User: Which surface does this nanobody cover on its target, the lead, cadmium, zinc and mercury transporting ATPase (copper-translocating P-type ATPase) from Lactobacillales?

Target: MAVFGDLFGKKAQKAEVENGLQKVTVTVDGGYKPETIQLAKGVPAEITFDRKDPSGCLAQVKFKAFDILEDLPLGEKTTIRFTPNQAGKFDYSCGMEMIYGHYTVK

Starting nanobody: EVQLVESGGGLVQPGGSLRLSCAASGRTFALAVMAWFRQAPGQEREFVAGINLISGRILYADSVRGRFTNSRDNSKNTLYLQMNSLRAEDTAVYYCAASETSSFRGMPRPERYDYWGQGTLVTVSS

This is the structural model for those sequences.
């Protein structure tokens, strides 16, 4: 009866906390995978983007909330850092704001 | 929070060398970028060199490339600026800055930095 609880939405991948930092890797291939990540409030976050997709839109990632615009070289891993200090649901995007990823802060 | 204290400034002749230090204390584990800026009289604060503490990537202003070297001592949370082949136009107050937010494109922008030291004066004069 309750075998499948709330499995029906995409579950946010929880960042792994290690030595006061929270870490997660996002594969960039036709979009962001996982599309949604969960971050803890007040803990510095390290998000590593592993870009595998040659699309020009995905050549940059943008976090408007932190005024971040960062190049993602093809075939390389690029790590950004920020500290999420407000709980809620937030978006980030490719440089052209056409492809979106999401993060929640709890 | 984070406190930054610069040292090593002084008077030096053209062609000489100086090594600046910036000691960081407090919540230093939260820092993602550290950088040196400088400000000459009547000018805006100018980026000199910066380091991404996560990747180790270093960016230099064109005016100092090849003459200045950024480095750090992780065991002491200290950023160094080795300045060689000094010129009169290098005369300025040098500031250490740090940010909890990483951005390579934002590294030269002073408004992106959360923490600043009080500065150390470097005078290059014959």
């Amino acid at each position: 009866m309750a075998v499948f609880g709330d499995l029906f939405g995409k579950k946010a991948q929880k960042a792994e906390v290690e030595n006061g930092l929270q870490k997660v890797t996002v594969t960039v291939d036709g979009g962001y995978k996982p599309e949604t990540i969960q971050l803890a409030k007040g803990v510095p976050a390290e998000i590593t983007f592993d870009r595998k997709d040659p699309s020009g839109c995905l050549a940059q990632v943008k976090f408007k909330a932190f005024d971040i615009l960062e190049d993602l070289p093809l075939g390389e891993k690029t790590t950004i850092r920020f500290t999420p200090n407000q709980a809620g649901k937030f978006d980030y995007s490719c440089g052209m704001e056409m492809i979106y990823g999401h993060y929640t802060v709890k | 929070e984070v406190q930054l204290v610069e040292s090593g400034g002084g008077l030096v002749q053209p062609g000489g060398s100086l090594r600046l230090s910036c000691a960081a204390s407090g919540r230093t584990f939260a820092l993602a970028v550290m950088a040196w800026f400088r400000q000459a009289p009547g000018q805006e604060r100018e980026f000199v060199a910066g380091i991404n503490l996560i990747s180790g990537r270093i960016l230099y202003a064109d005016s100092v490339r090849g003459r200045f070297t950024n480095s750090r001592d992780n065991s002491k949370n200290t950023l160094y600026l080795q300045m060689n082949s000094l010129r009169a136009e290098d005369t300025a107050v040098y500031y250490c800055a740090a940010s909890e937010t990483s951005s390579f494109r934002g590294m030269p922008r002073p408004e992106r930095y959360d923490y600043w030291g009080q500065g150390t004066l470097v005078t290059v004069s014959s």

Expert: It mainly covers two target strands, Asp67 to Glu70 and Thr79 to Phe82, and nearby loops. The nanobody's third binding loop, CDR3, reaches both strands, while CDR1 and CDR2 gather around the target's Arg81. Numbering is sequential along each chain, with no antibody scheme. All structures and binding effects here are computed, and none has been checked by experiment.

User: Before I order the swap of arginine 112 to phenylalanine, tell me: does it hurt binding?

Expert: No, it is actually predicted to help, and this mutant becomes the baseline. In CDR3, Arg112 lies against the target's Asp67, forming a salt bridge and a hydrogen bond to its backbone. Phe112 has no lasting target contact, and the binder's Leu31 also loses a backbone hydrogen bond to target Arg81. The contacts don't explain the gain.

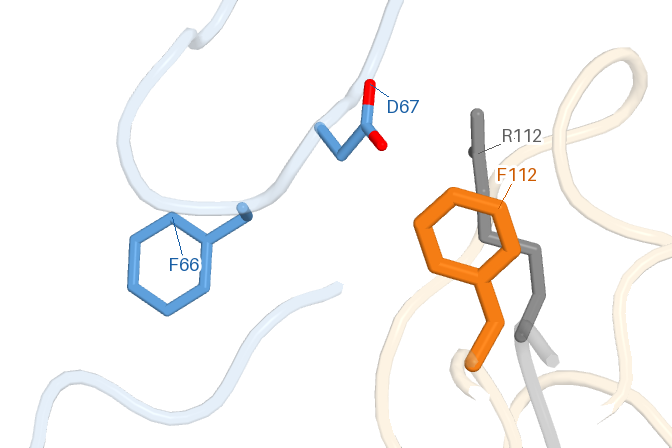
Arginine 112 (gray) to phenylalanine (orange), with target residues Phe66 and Asp67 in blue. Each close-up shows one of several predicted models, with close polar atoms joined by dashes; only those that persist from model to model count as bonds in the text.

User: How's binding affected by arginine 105 to glycine?

Expert: Negatively, in the prediction, so the baseline stays. Arg105 in CDR3 rests on the target's Leu69 and pairs with its negatively charged Asp71. Glycine has no side chain to do either job, which probably accounts for the loss.

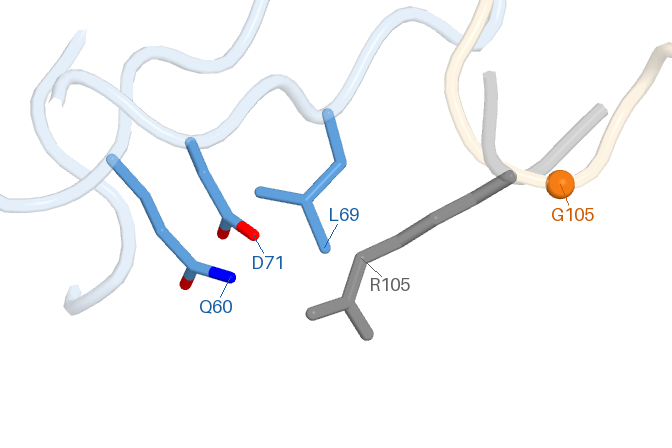
Arginine 105 to glycine, with the target's Gln60, Leu69 and Asp71.

User: Describe the change in predicted affinity from threonine 101 to alanine plus serine 102 to aspartate.

Expert: Predicted affinity falls steeply. In the baseline's CDR3, Thr101 packs against target Ile68, while Ser102 sits against target Arg81 and hydrogen-bonds to its backbone through both backbone and side chain. The mutant cannot be placed reliably on the target, so its contacts are unknown, and neither swap can be blamed alone.

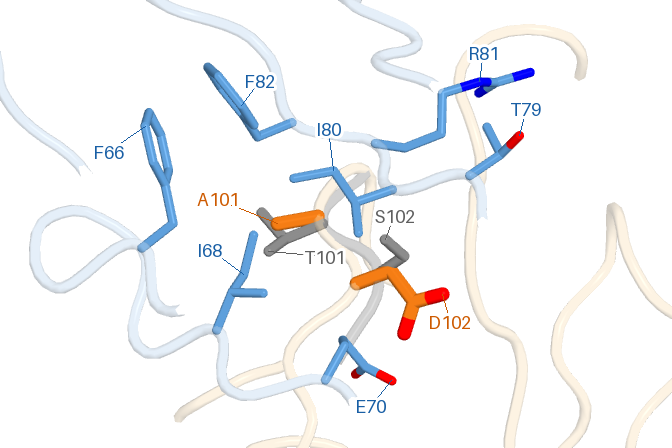
Threonine 101 to alanine and serine 102 to aspartate, overlaid on the baseline's pose, with target residues including Ile68 and Arg81.

User: Should alanine 32 to tryptophan, with arginine 105 to valine, go into the affinity-maturation round?

Expert: No; the pair is predicted to undermine binding severely, and no dependable bound arrangement emerges. Ala32 in CDR1 lies against target Arg81, where tryptophan may be too bulky. Valine also cannot reproduce Arg105's salt bridge to target Asp71. Either or both could be responsible.

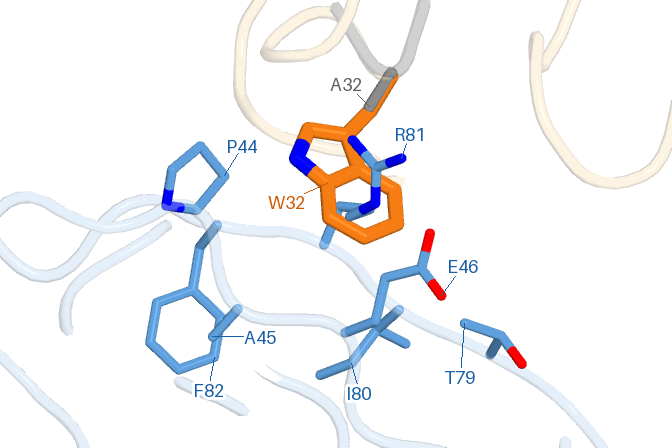
Alanine 32 to tryptophan, overlaid on the baseline's pose, with target residues including Pro44, Thr79 and Arg81.

User: Good or bad for binding: threonine 101 to isoleucine with phenylalanine 112 to glutamine?

Expert: Very bad, by the prediction. Thr101 touches target Ile68 and Phe112 has no regular partner on the target, but the mutant's placement is too uncertain for a comparison. Isoleucine adds bulk and removes a hydroxyl, while glutamine removes an aromatic ring; their effects can't be separated here.

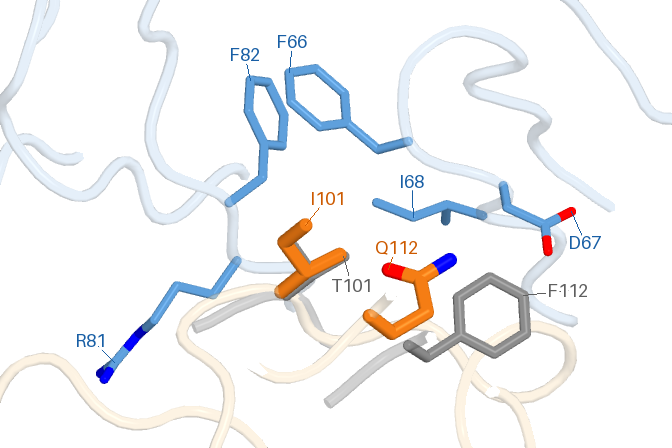
Threonine 101 to isoleucine and phenylalanine 112 to glutamine, with target residues including Phe66, Asp67 and Ile68.

User: Before phenylalanine 112 to asparagine goes on the order sheet, does it hurt binding?

Expert: Yes, predicted binding suffers greatly. Asn112 only grazes target Asp67. Elsewhere, the binder's Phe29 leaves target Pro44, and binder Phe104 loses a backbone hydrogen bond to target Glu70. Since phenylalanine beats both arginine and asparagine without holding the target itself, it may support the shape of CDR3.

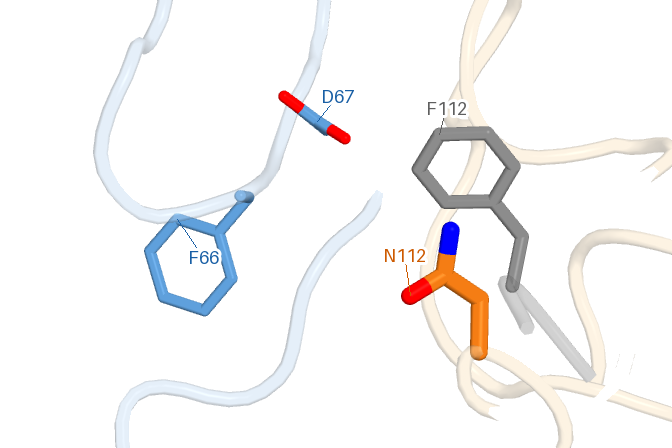
Phenylalanine 112 to asparagine, with the target's Phe66 and Asp67.

User: How's binding affected by serine 102 to tyrosine?

Expert: Very negatively, as modelled. Ser102 pairs backbone to backbone with target Arg81, which draws the chains close together. A large ring plausibly has no room there, though the mutant yields no trustworthy complex to inspect.

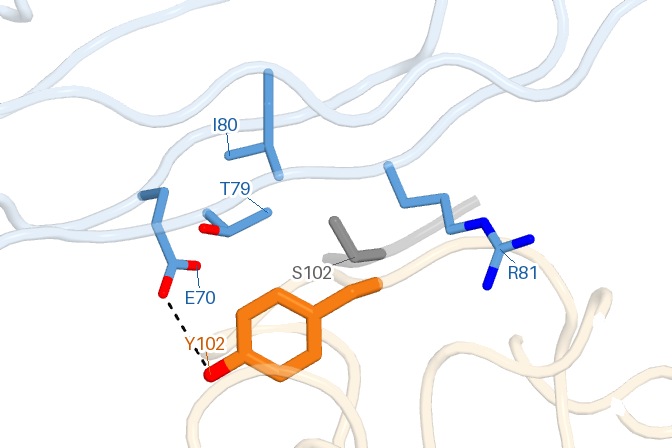
Serine 102 to tyrosine, with the target's Glu70 and Thr79 to Arg81.

User: Describe what glutamate 100 to phenylalanine does to predicted affinity.

Expert: Predicted affinity falls sharply. Glu100 in CDR3 hydrogen-bonds to target Thr83, whereas phenylalanine lacks a polar group and merely brushes target Arg81, Phe82 and Thr83. CDR1's contacts shift too: Phe29 trades target Pro44 for Leu21, and Ala30 picks up Pro44 and a backbone hydrogen bond to Arg81. These gains apparently don't make up for the lost polar contact.

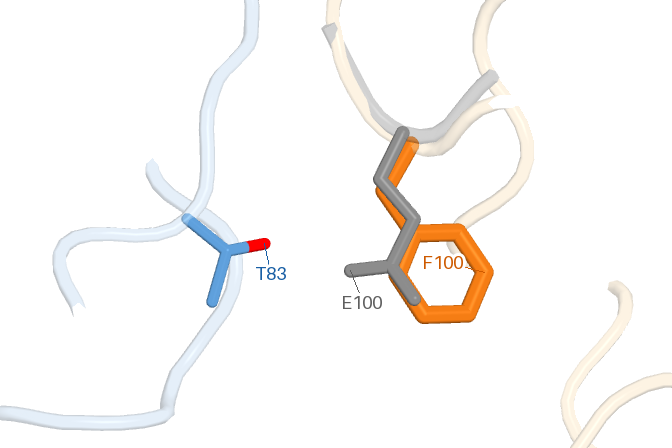
Glutamate 100 to phenylalanine, with the target's Thr83.

User: Should arginine 27 to serine and arginine 105 to tyrosine go into affinity maturation together?

Expert: No; they are expected to weaken binding a great deal. Arg27 in CDR1 skims target Gly42 and Pro44, and serine keeps no consistent contact. Tyr105 still lies on target Leu69, but offers Asp71 a hydrogen bond in place of a salt bridge. Binder Ala30 takes over Pro44 from Phe29 and gains a backbone hydrogen bond to target Arg81. Losing positive charge may matter, but both swaps remove it.

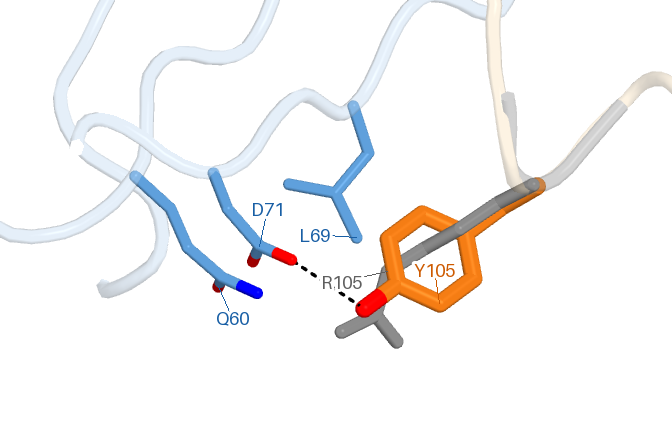
Arginine 105 to tyrosine, with the target's Gln60, Leu69 and Asp71.

User: Good or bad for binding: serine 102 to leucine?

Expert: Bad, by a wide predicted margin, with no reliable placement on the target. Leucine is bigger than serine and lacks the hydroxyl that bonds to the backbone of target Arg81, so both size and chemistry may count against it.

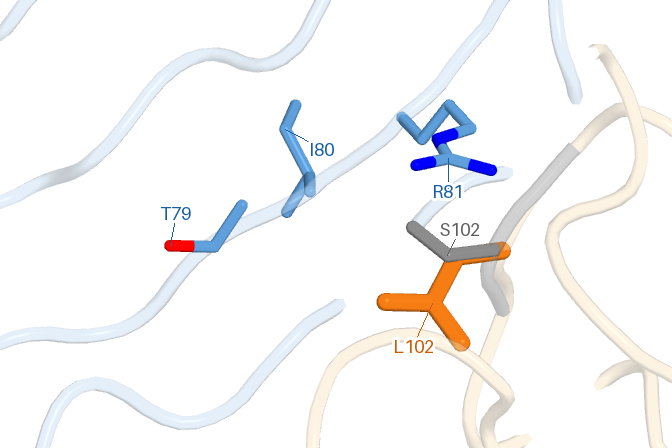
Serine 102 to leucine, with the target's Thr79, Ile80 and Arg81.

User: Before I order serine 102 to glutamate, does it hurt binding?

Expert: Yes, computed binding suffers badly. An acid might seem a natural partner for target Arg81, but serine's hydrogen bonds go to that residue's backbone, not its charged tip. The longer glutamate probably disrupts this close fit, although its contacts can't be read from so uncertain a complex.

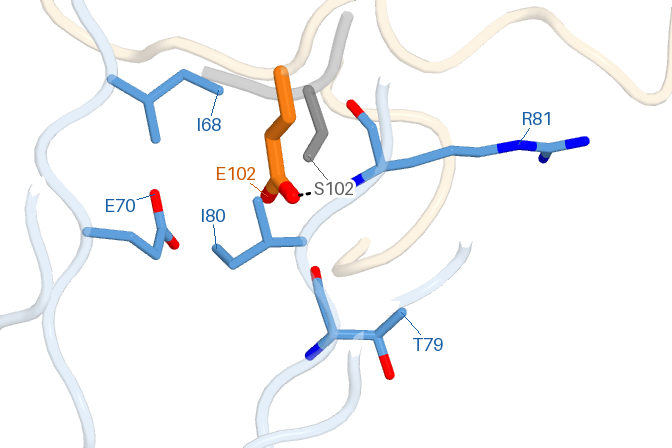
Serine 102 to glutamate, with target residues including Ile68, Glu70 and Arg81.

User: How's binding affected by serine 103 to threonine?

Expert: Negatively, according to the prediction. Both versions of this CDR3 residue hydrogen-bond to the backbone of target Asp67. In the mutant, binder Phe104 loses its backbone bond to target Glu70, Thr101 gains target Phe66, and Phe29 moves from target Pro44 to Leu21. The added methyl group may nudge the binder into a less favorable position.

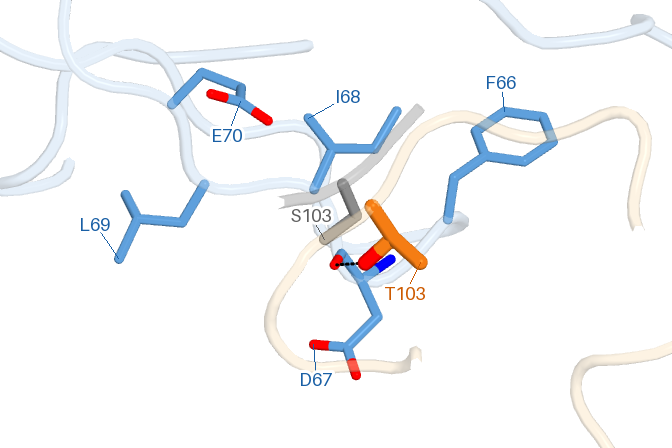
Serine 103 to threonine, with the target's Phe66 to Glu70.

User: Describe the change in predicted affinity from phenylalanine 29 to tyrosine.

Expert: Predicted affinity rises, and Tyr29 joins Phe112 in the baseline. This CDR1 ring still lies against Gly20 and Pro44 in the target's loops, and the residue adds a backbone hydrogen bond to target Arg81. Because that bond comes from the backbone, the new hydroxyl presumably helps indirectly, perhaps by adjusting how the loop sits.

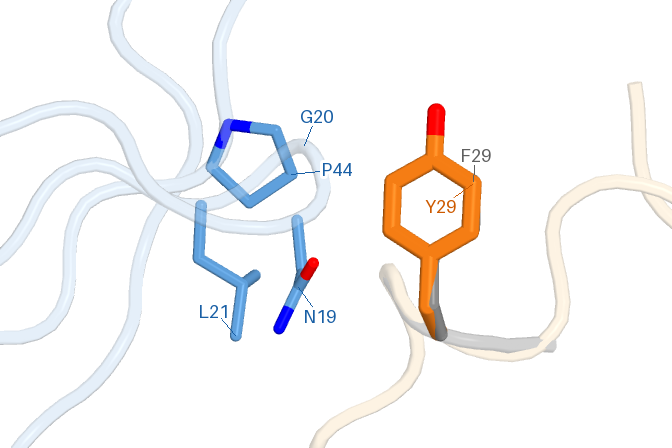
Phenylalanine 29 to tyrosine, with the target's Asn19, Gly20, Leu21 and Pro44.

User: Should serine 103 to asparagine go into the affinity-maturation round?

Expert: No; it seems to undermine modelled binding. In the current baseline, Ser103 bonds to the backbone of target Asp67 and nestles against Ile68. Asparagine keeps the bond but loses the packing. Together with the threonine result, this suggests that small size matters here.

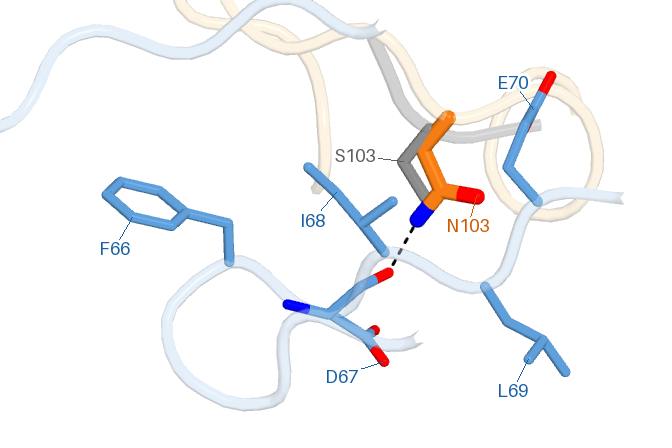
Serine 103 to asparagine, with the target's Phe66 to Glu70.

User: Good or bad for binding: leucine 31 to valine with phenylalanine 104 to glutamate?

Expert: Good, as predicted, and both swaps enter the baseline. Position 31 in CDR1 only grazes target Arg81 either way, and position 104 in CDR3 has no persistent target contact before or after. Elsewhere, binder Glu100 now packs against target Thr83 and Arg105 against target Asp67, while Tyr29 loses target Pro44. The benefit looks indirect and can't be assigned to either swap.

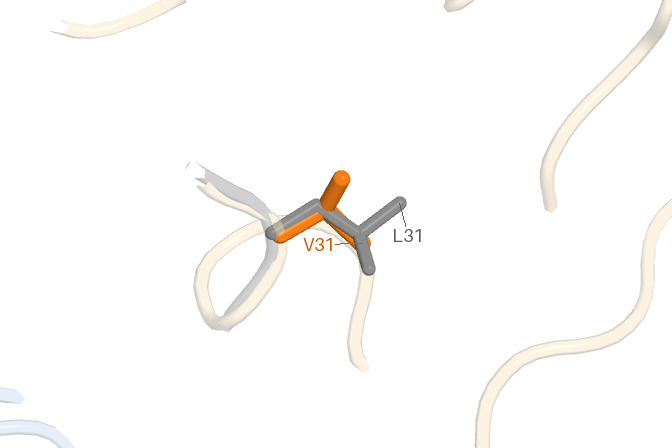
Leucine 31 to valine, with no target residue near enough to be drawn.

User: Before I put alanine 30 to glutamate on the order sheet, does it hurt binding?

Expert: Yes, predicted binding suffers heavily. Ala30 in CDR1 lightly touches target Pro44 and Arg81. Glu30 makes a backbone hydrogen bond to Arg81 but no salt bridge, and CDR3 loses the packing of Glu100 on target Thr83 and of Thr101 on target Phe66. Accommodating glutamate in one loop may unsettle the other.

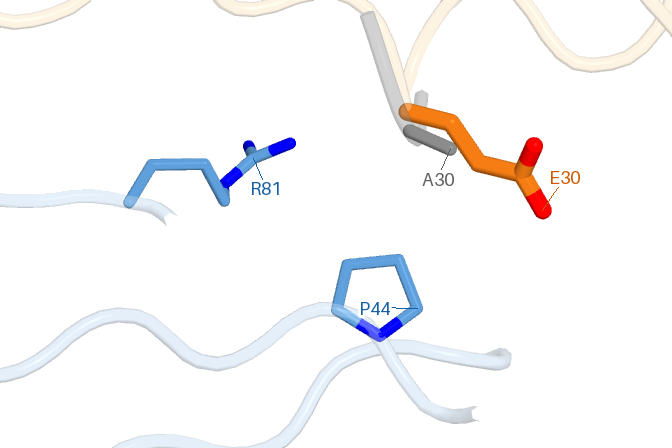
Alanine 30 to glutamate, with the target's Pro44 and Arg81.

User: How's binding affected by serine 102 to asparagine?

Expert: Very negatively, in the prediction. Asn102 keeps serine's contacts with target Arg81, adding a bond to the backbone of Thr79 and packing against Ile80. Binder Tyr29 regains target Pro44, and Glu104 makes a backbone bond to target Glu70. However, Arg57 in CDR2 loses its salt bridge to Glu70, and binder Glu100 and Thr101 stop packing on target Thr83 and Phe66. The larger side chain probably fits at the expense of the wider interface.

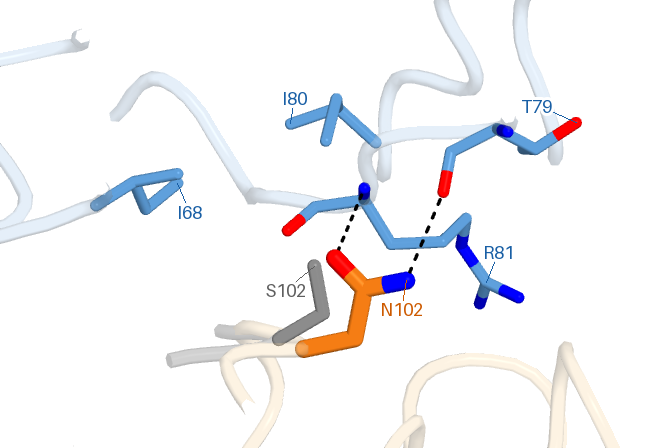
Serine 102 to asparagine, with the target's Ile68 and Thr79 to Arg81.

User: Which design comes out best overall?

Expert: The one carrying arginine 112 to phenylalanine, phenylalanine 29 to tyrosine, leucine 31 to valine and phenylalanine 104 to glutamate. It is predicted to bind far better than the starting nanobody, and its interface is modelled with confidence.

Final sequence: EVQLVESGGGLVQPGGSLRLSCAASGRTYAVAVMAWFRQAPGQEREFVAGINLISGRILYADSVRGRFTNSRDNSKNTLYLQMNSLRAEDTAVYYCAASETSSERGMPRPEFYDYWGQGTLVTVSS

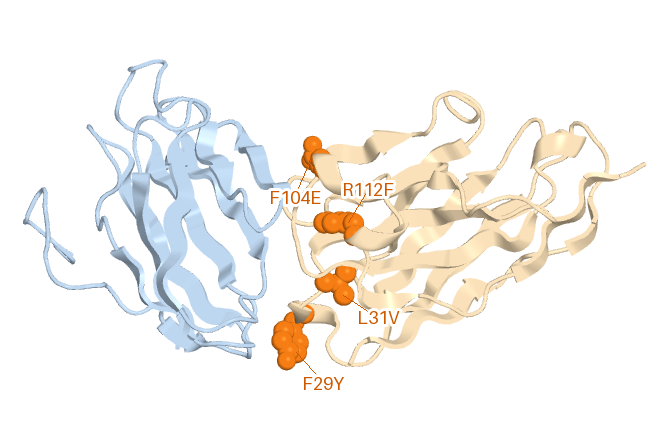
The final complex, with the target pale blue, the binder pale orange and the side chains that differ from the start as orange spheres.

User: What does this target want from a binder?

Expert: The predictions favor a CDR3 fitted closely to both strands. Small serines suit positions 102 and 103, bonding to the backbones of target Arg81 and Asp67. Around them, glutamate at 100 hydrogen-bonds to target Thr83, threonine at 101 meets target Phe66 and Ile68, and a long arginine at 105 lies along target Asp67 and Leu69.

In CDR1, they favor tyrosine at 29, against target Gly20 and Leu21, and alanine over glutamate at 30. Binder Ala32 and Ile54 pack against target Arg81, while Arg57 and Arg109 form salt bridges with target Glu70 and Asp67, though no mutant isolates these roles. Phenylalanine at 112 and the Val31 and Glu104 pair are preferred despite little direct contact.

The predictions argue against enlarging either serine, above all Ser102, putting phenylalanine at 100, or stripping the side chain from 105. Extra contacts at one position are not enough if the rest of the interface loosens.